The target was the intracellular proteinase inhibitor of Planifilum fulgidum, or possibly one domain of it: MAFRLTLENVGESPVRLTDQRARLSVGYLKEEQGVWEQELDALAGVTIPPGKSVQATATWRVDVPPGKYMVFLKGLTFSADGKQKLQDVGLGLFFVP

The starting binder was an antibody Fv: VH: QVQLVQSGAELKKPGSSVKVSCKASGYNFTKSYMNWVKQAPGQGLEWIGRIDPDTGETHYNQDFKDKATLTVDKSTNTAYMELSSLRSEDTAVYYCARTALLILRDWGQGTLVTVSS VL: DIQMTQSPSTLSASVGDRVTITCKASENVNENLSWYQQKPGKAPKLLIYGADFRRTGVPSRFSGSGSGTDFTLTISSLQPDDFATYYCGQGRYQPITFGQGTKVEVK

Co-folded model of the target and the binder:
């Protein structure tokens, strides 16, 4: 399974991603546990100008039972408007046949 | 079986501080965030913040960033929350709760902190 | 911050009634929505996660539905053990935020 993450700056100031690497994580909802995680090097140290975006990709060789899964972003750290922020973000749910 | 066992009730005077502990067992402590939640008497739930026990990295609700400090001791599988400059509105039950998949899955029994003069 | 609004705030019901509680998010939270049950003097207890997944050990009379901004918890036939306060909570964005609660009490 291939994931493509796009982070878009919809604000009016630059967004500066820190050198701390955010992680793309997948979890199994039935067992309430993580099953896969990958660091997103492409996000580290990137500045996103207003109206622009950055992409990161990850590929997961699916090796888990059929069921419903969640994909989420962990530890996204950035500065915006002169303040440093950290965010964990739920990205969506999907089904493995 | 996951268990989160919190320290006992605290009676504090205004202006003092308190440190609440949450001892975890039944899972890999460093693989799940630990969260803290406030419930004032007769009120709903407010998320205070969370800590990554592996790195010590914290994220706070802005309403609590000058009130609460979250720490962990990996050697004892224990999370701590310190509340500073206690005021009467800090009187509440405080829960620790383990994140699994951005879900607050397992909760401690709660610690009542009472602030009165 | 995402505001979660539950309705009703209080609900009077009898054993055997079908109970419906709604939760609205101020922004899209996908299915990152959980339901909790809380009894006086006890910690909240996770019932439903991912909008419609029942946690192991939760009776089948509890069900969840919805996606995006509108969510529902249903108790198909209320039992004496179900008189409690219920909270929704979203986990898509931090800060994690909760509804104000719905107290289900004896009619």
């Amino acid at each position: 399974m291939a994931f493509r993450l796009t982070l878009e700056n919809v604000g009016e100031s630059p967004v500066r991603l820190t050198d701390q690497r955010a992680r793309l994580s997948v979890g199994y909802l039935k067992e309430e546990q993580g099953v896969w995680e990958q660091e997103l090097d492409a996000l580290a140290g990137v500045t996103i100008p207003p109206g622009k975006s950055v992409q990161a990709t990850a590929t997961w060789r699916v090796d888990v039972p059929p069921g419903k899964y969640m994909v989420f972003l962990k530890g996204l750290t950035f500065s915006a408007d002169g303040k440093q922020k950290l965010q964990d973000v739920g990205l969506g749910l999907f089904f493995v046949p | 079986q996951v268990q989160l066992v919190q320290s006992g009730a605290e009676l504090k005077k205004p202006g003092s501080s308190v440190k609440v502990s949450c001892k975890a067992s039944g899972y890999n402590f460093t693989k799940s965030y630990m969260n803290w939640v406030k419930q004032a008497p007769g009120q709903g739930l407010e998320w205070i913040g969370r800590i990554d026990p592996d790195t010590g990295e914290t994220h706070y609700n802005q309403d609590f960033k000058d009130k609460a400090t979250l720490t962990v001791d990996k050697s004892t599988n224990t999370a701590y929350m310190e509340l500073s400059s206690l005021r009467s509105e800090d009187t509440a039950v405080y829960y620790c709760a383990r994140t699994a998949l951005l879900i607050l899955r397992d909760w401690g029994q709660g610690t009542l902190v009472t602030v009165s003069s | 911050d995402i505001q979660m609004t539950q309705s009703p705030s209080t609900l009077s019901a009898s054993v055997g009634d079908r109970v419906t509680i709604t939760c609205k998010a101020s922004e899209n939270v996908n299915e990152n929505l959980s339901w909790y049950q809380q009894k006086p003097g006890k910690a909240p207890k996770l019932l439903i996660y991912g909008a419609d997944f029942r946690r192991t050990g939760v009776p089948s009379r509890f069900s969840g539905s919805g996606s995006g901004t509108d969510f529902t918890l249903t108790i198909s036939s209320l039992q004496p053990d179900d008189f409690a306060t219920y909270y929704c909570g979203q986990g898509r964005y931090q800060p994690i935020t909760f509804g104000q609660g719905t107290k289900v009490e004896v009619k």

The site lay mainly on target strands, including G27–Y28, E32–G34, M70–F72 and Q84–L93, with helical L29 and K30 alongside. It offered a nonpolar surface, the acidic side chains of E32 and D88, and the basic K68. Residues are numbered sequentially along each chain, not by an antibody scheme. All structures and binding outcomes were computed, and none came from an assay. Each variant was compared with the baseline, the best design up to that point.

For light-chain F53→M, the prediction was that binding held roughly steady. The phenylalanine had rested against target L29 and K68, whereas methionine only grazed K68, and light-chain Y49 lost its packing on target E32. A flexible nonpolar side chain seemed tolerable here, but the baseline was kept.

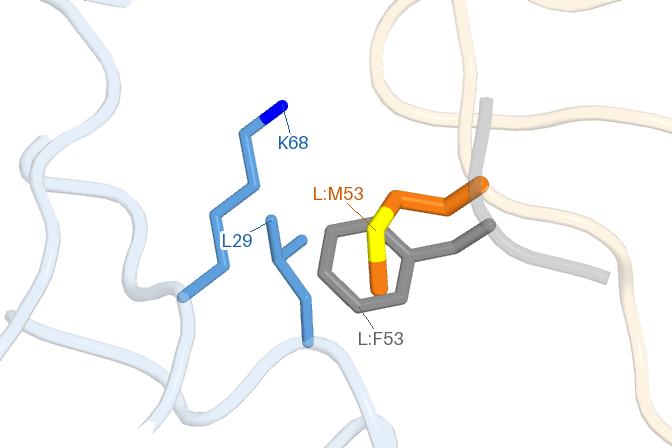
Light-chain F53→M with target L29 and K68, showing the old side chain in gray, the new one in orange and target residues in blue. The close-ups each come from a single predicted structure, whose polar contacts are dashed; the text counts only contacts that most of the models share.

The heavy-chain D52→N variant was expected to bind on a par with the baseline. Aspartate had only brushed target R23, and asparagine found no stable partner, so the negative charge probably contributed little. The replacement was not adopted.

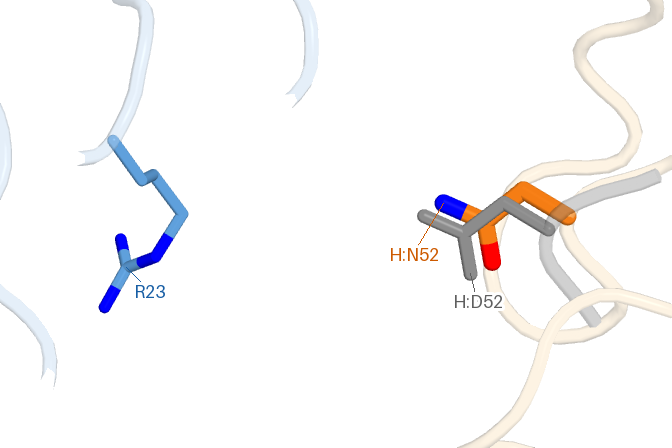
Heavy-chain D52→N with target R23.

The sequence containing light-chain N32→F was predicted to bind much more tightly. Asparagine had scarcely reached target M70 and G90, while phenylalanine lay across M70 and the whole G90–L93 stretch. Glycines leave a strand's backbone exposed, and the flat ring probably gained by covering this surface and its nonpolar neighbors. This variant became the baseline.

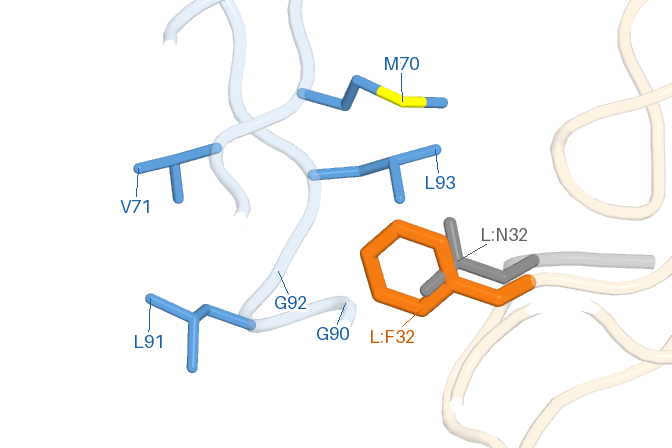
Light-chain N32→F with target M70, V71 and G90–L93.

With light-chain F32→Y/R92→T, modelled binding deteriorated sharply. Tyrosine hydrogen-bonded to the backbone of target V71 and G92 but no longer packed on L91. Threonine kept the backbone pairing with target G90 while losing arginine's additional hydrogen bond to it. Burying a hydroxyl or shortening the arginine could each have been costly, and the pair did not separate these effects.

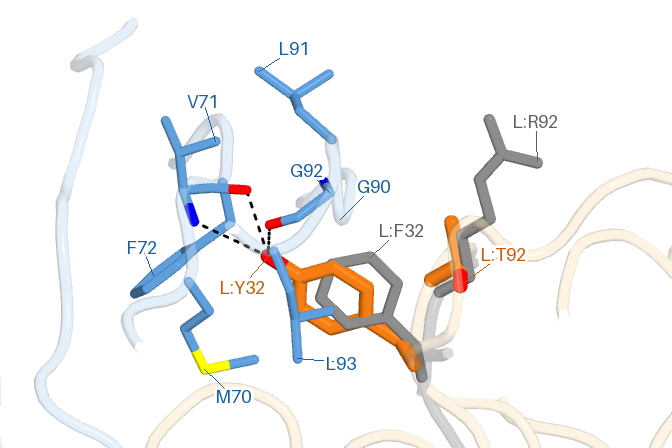
Light-chain F32→Y/R92→T with target M70–F72 and G90–L93.

The heavy-chain I103→R variant was expected to bind more strongly than the baseline. Isoleucine had made only marginal contact with target M70, whereas arginine formed a salt bridge with target E32, which heavy-chain R105 and light-chain R55 had engaged from the start. Light-chain Y49 also gained packing on M70. The new charge pair apparently outweighed the loss of bonds from heavy-chain R50 and light-chain Q94 to target D88, and R103 was carried forward.

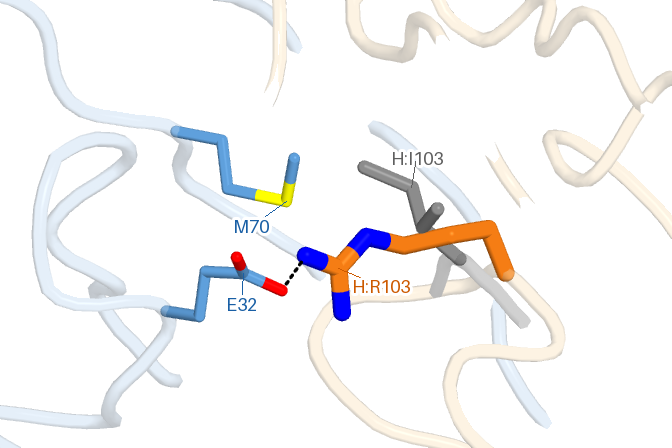
Heavy-chain I103→R with target E32 and M70.

The sequence containing heavy-chain L101→F/light-chain T56→W was predicted to bind far more loosely. Phenylalanine kept leucine's contacts with target G27, E32, Q33 and M70 and added G34 and F72. Tryptophan lost threonine's faint contact with target K30, and light-chain R55 lost its salt bridge to E32. Either bulky replacement might have disturbed the arrangement around that glutamate.

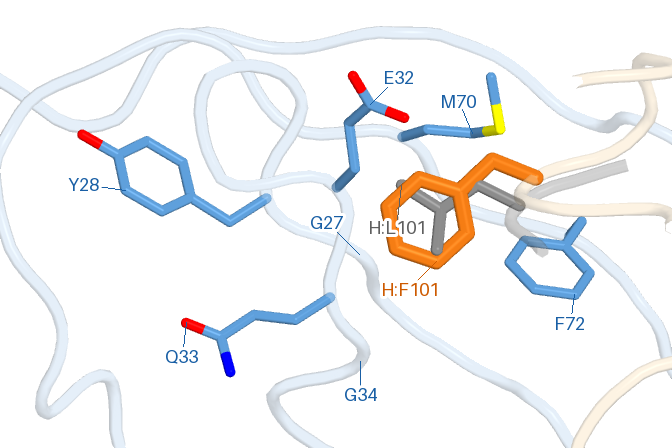
Heavy-chain L101→F with target G27, E32–G34, M70 and F72.

For light-chain R55→Y/Y93→I, computed binding deteriorated. Tyrosine at position 55 still lay against target E32 but could not form the salt bridge, while isoleucine at position 93 preserved packing on target V89. Light-chain N30 also lost its hydrogen bond to the target L91 backbone. The missing charge was a plausible cause, although this pair alone could not establish it.

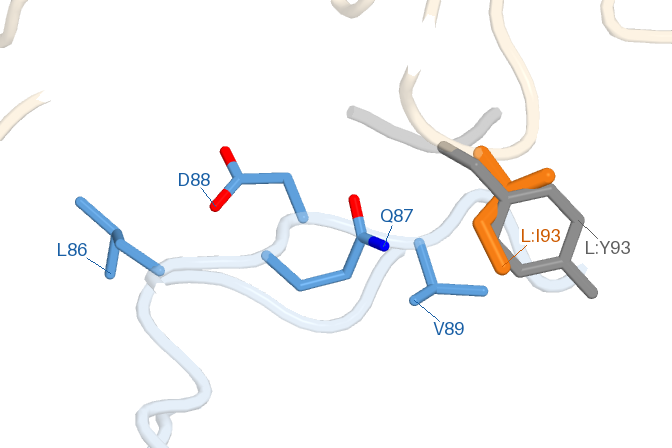
Light-chain Y93→I with target L86–V89.

The heavy-chain L102→H variant was expected to bind much more weakly than the baseline. Leucine had packed on target F72, and histidine touched both F72 and M70, placing a polar ring against nonpolar side chains. Salt bridges appeared elsewhere, to target D88 and K68, but the one between light-chain R55 and target E32 disappeared.

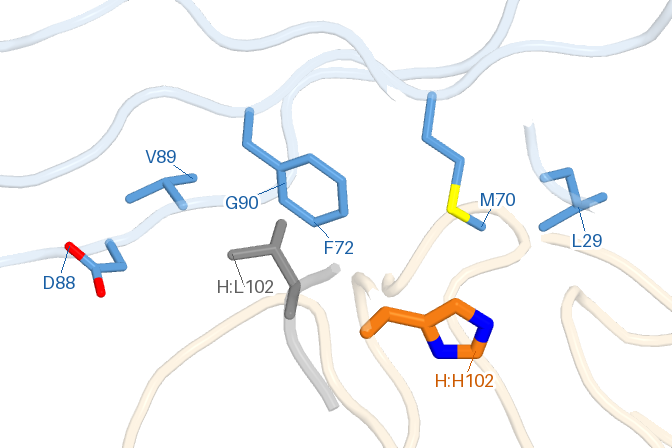
Heavy-chain L102→H with target M70, F72 and D88–G90.

The sequence containing light-chain F53→I was predicted to bind far less tightly. In this baseline the ring lay on target L29 and K30, whereas isoleucine met K68 instead, and light-chain Y49 came away from target E32 and M70. Methionine had also left L29 without a clear penalty, though in an earlier baseline, so that loss was an incomplete explanation. Isoleucine's rigid, branched shape may have fitted less well.

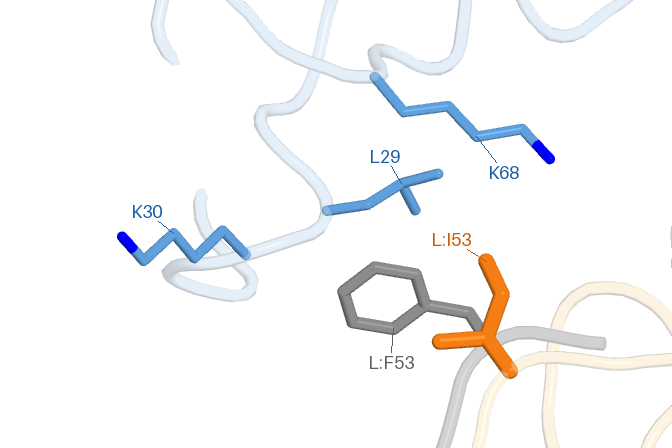
Light-chain F53→I with target L29, K30 and K68.

With heavy-chain L102→F, predicted binding fell steeply. Phenylalanine retained leucine's contact with target F72 and extended to D88, V89 and G90, yet the salt bridge from light-chain R55 to target E32 was again lost. Since polar and nonpolar rings both fared poorly, this position probably depended on leucine's size and shape.

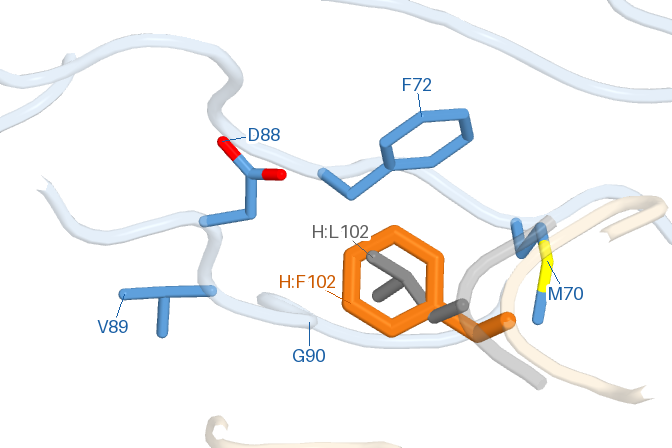
Heavy-chain L102→F with target M70, F72 and D88–G90.

The variant carrying light-chain R55→Y alone was expected to bind much more weakly than the baseline. As before, tyrosine kept the packing on target E32 without the salt bridge, and light-chain Y49 lost contact with target E32 and M70. This replacement was thus sufficient for a loss, supporting a role for the positive charge. The milder decline of the earlier pair suggested that light-chain Y93→I had offset some of the cost.

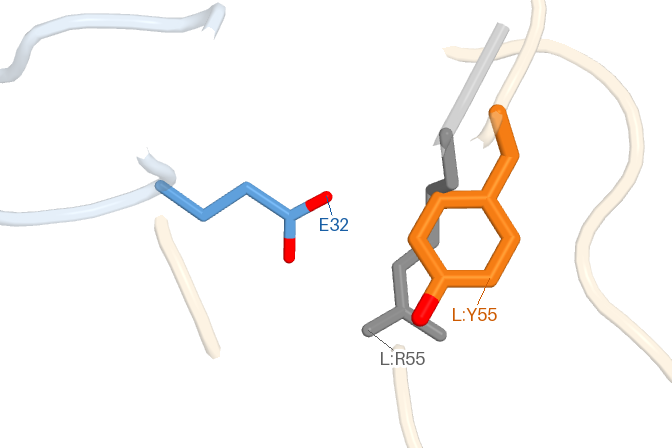
Light-chain R55→Y with target E32.

The sequence containing heavy-chain L101→H bound far more loosely in the model. Histidine retained leucine's packing partners, added target F72 and hydrogen-bonded to the backbone of target E31 and Q33. However, heavy-chain R103 gave up its salt bridge to target E32, and heavy-chain R98 formed one instead. The new bonds apparently did not repay this rearrangement or the burial of a polar ring.

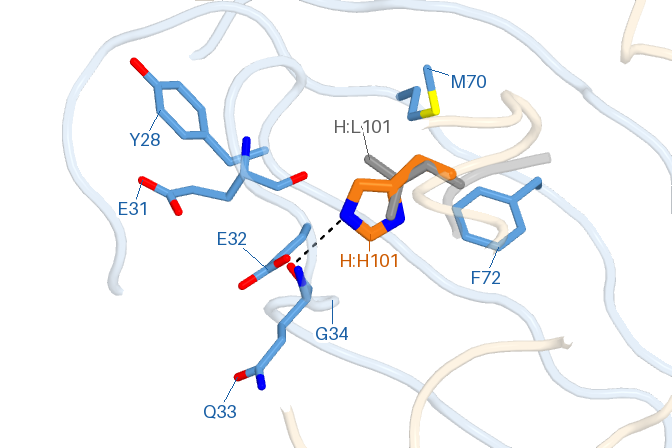
Heavy-chain L101→H with target E31–G34, M70 and F72.

For heavy-chain L101→I/light-chain N30→V, computed binding deteriorated greatly. Isoleucine kept leucine's contacts and added target F72, but heavy-chain R98 again took over from R103 at target E32. Valine lost asparagine's hydrogen bond to the target L91 backbone and made no lasting contact. Neither replacement could be blamed separately, although every variant at heavy-chain position 101 had disrupted an existing salt bridge to E32.

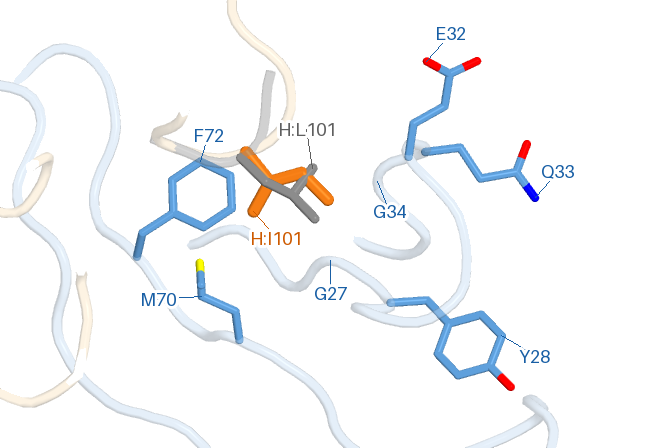
Heavy-chain L101→I with target G27, E32–G34, M70 and F72.

The heavy-chain Y33→K variant was expected to bind about as well as the baseline. Tyrosine's packing and hydrogen bond at target D88 gave way to a salt bridge, and heavy-chain R50 and light-chain Q94 also gained bonds to that residue. The two ways of engaging the aspartate seemed roughly equivalent, and tyrosine was retained.

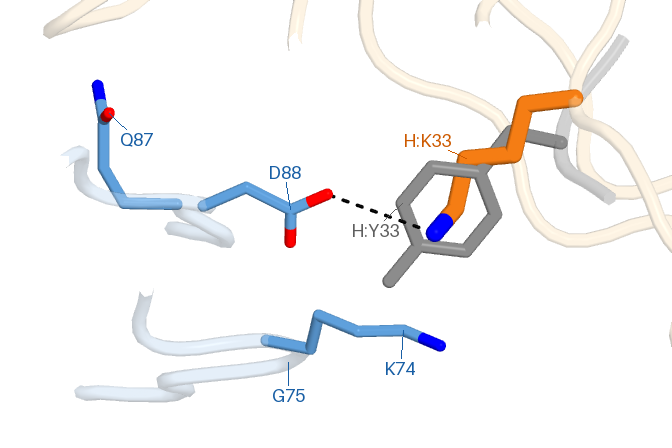
Heavy-chain Y33→K with target K74, G75, Q87 and D88.

The sequence containing heavy-chain R50→I/light-chain Y93→L was predicted to bind more tightly. Arginine had only skimmed target Q87 and isoleucine only skimmed L86, while leucine preserved tyrosine's packing on target V89. The gains appeared nearby, where heavy-chain Y33 hydrogen-bonded to the target G75 backbone, and heavy-chain E57 packed on target T77 and hydrogen-bonded to Q84. Light-chain N30, Y49 and R55 each lost a contact. Smaller side chains may have let the loops settle differently, but neither replacement was isolated. Both were kept.

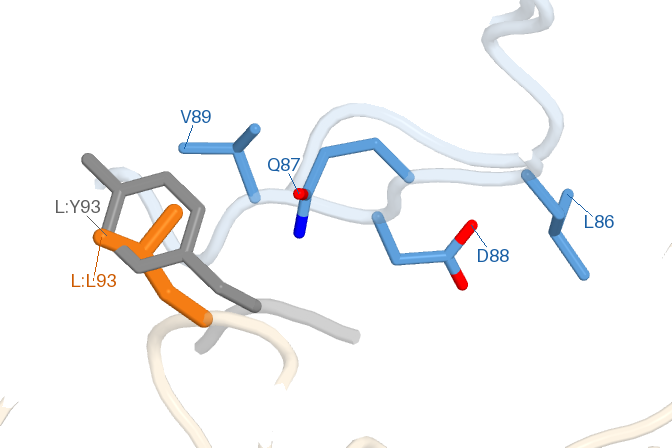
Light-chain Y93→L with target L86–V89.

The best design overall combined heavy-chain R50→I/I103→R with light-chain N32→F/Y93→L. It had a confidently modelled interface and was predicted to bind far better than the starting Fv.

Its sequence was: VH: QVQLVQSGAELKKPGSSVKVSCKASGYNFTKSYMNWVKQAPGQGLEWIGIIDPDTGETHYNQDFKDKATLTVDKSTNTAYMELSSLRSEDTAVYYCARTALLRLRDWGQGTLVTVSS VL: DIQMTQSPSTLSASVGDRVTITCKASENVNEFLSWYQQKPGKAPKLLIYGADFRRTGVPSRFSGSGSGTDFTLTISSLQPDDFATYYCGQGRLQPITFGQGTKVEVK

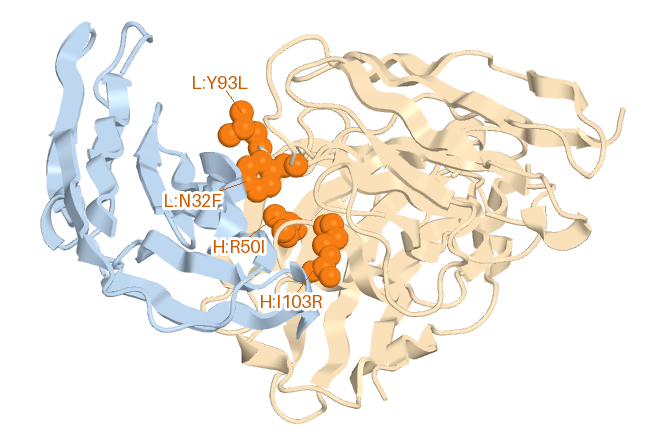
The final complex, with the target in pale blue, the binder in pale orange and side chains that differ from the start as orange spheres.

Taken together, the predictions favored a flat, nonpolar ring at light-chain position 32, covering target M70 and G90–L93, and positive charge around target E32. Heavy-chain R103 and R105 supplied that charge in the final model. Light-chain R55 also appeared worth keeping, given the cost of tyrosine there, although its salt bridge was not among the final contacts. Leucine was preferred at heavy-chain positions 101 and 102, against the target surface around M70 and F72.

Along the target's Q84–G90 strand, the favored design made backbone hydrogen bonds through heavy-chain T58 and H59 and light-chain R92 and Q94, with an aliphatic residue at light-chain position 93 against V89. Target D88 accepted either tyrosine or lysine at heavy-chain position 33. Light-chain Y49 and F53 covered target L29, and light-chain E31 and D52 paired with target K68.

The predictions argued against rings at heavy-chain positions 101 and 102, isoleucine at light-chain position 53, and the light-chain F32→Y/R92→T pair. Extra contacts were no guarantee of better predicted binding, particularly when they came at the expense of the existing salt bridges to target E32.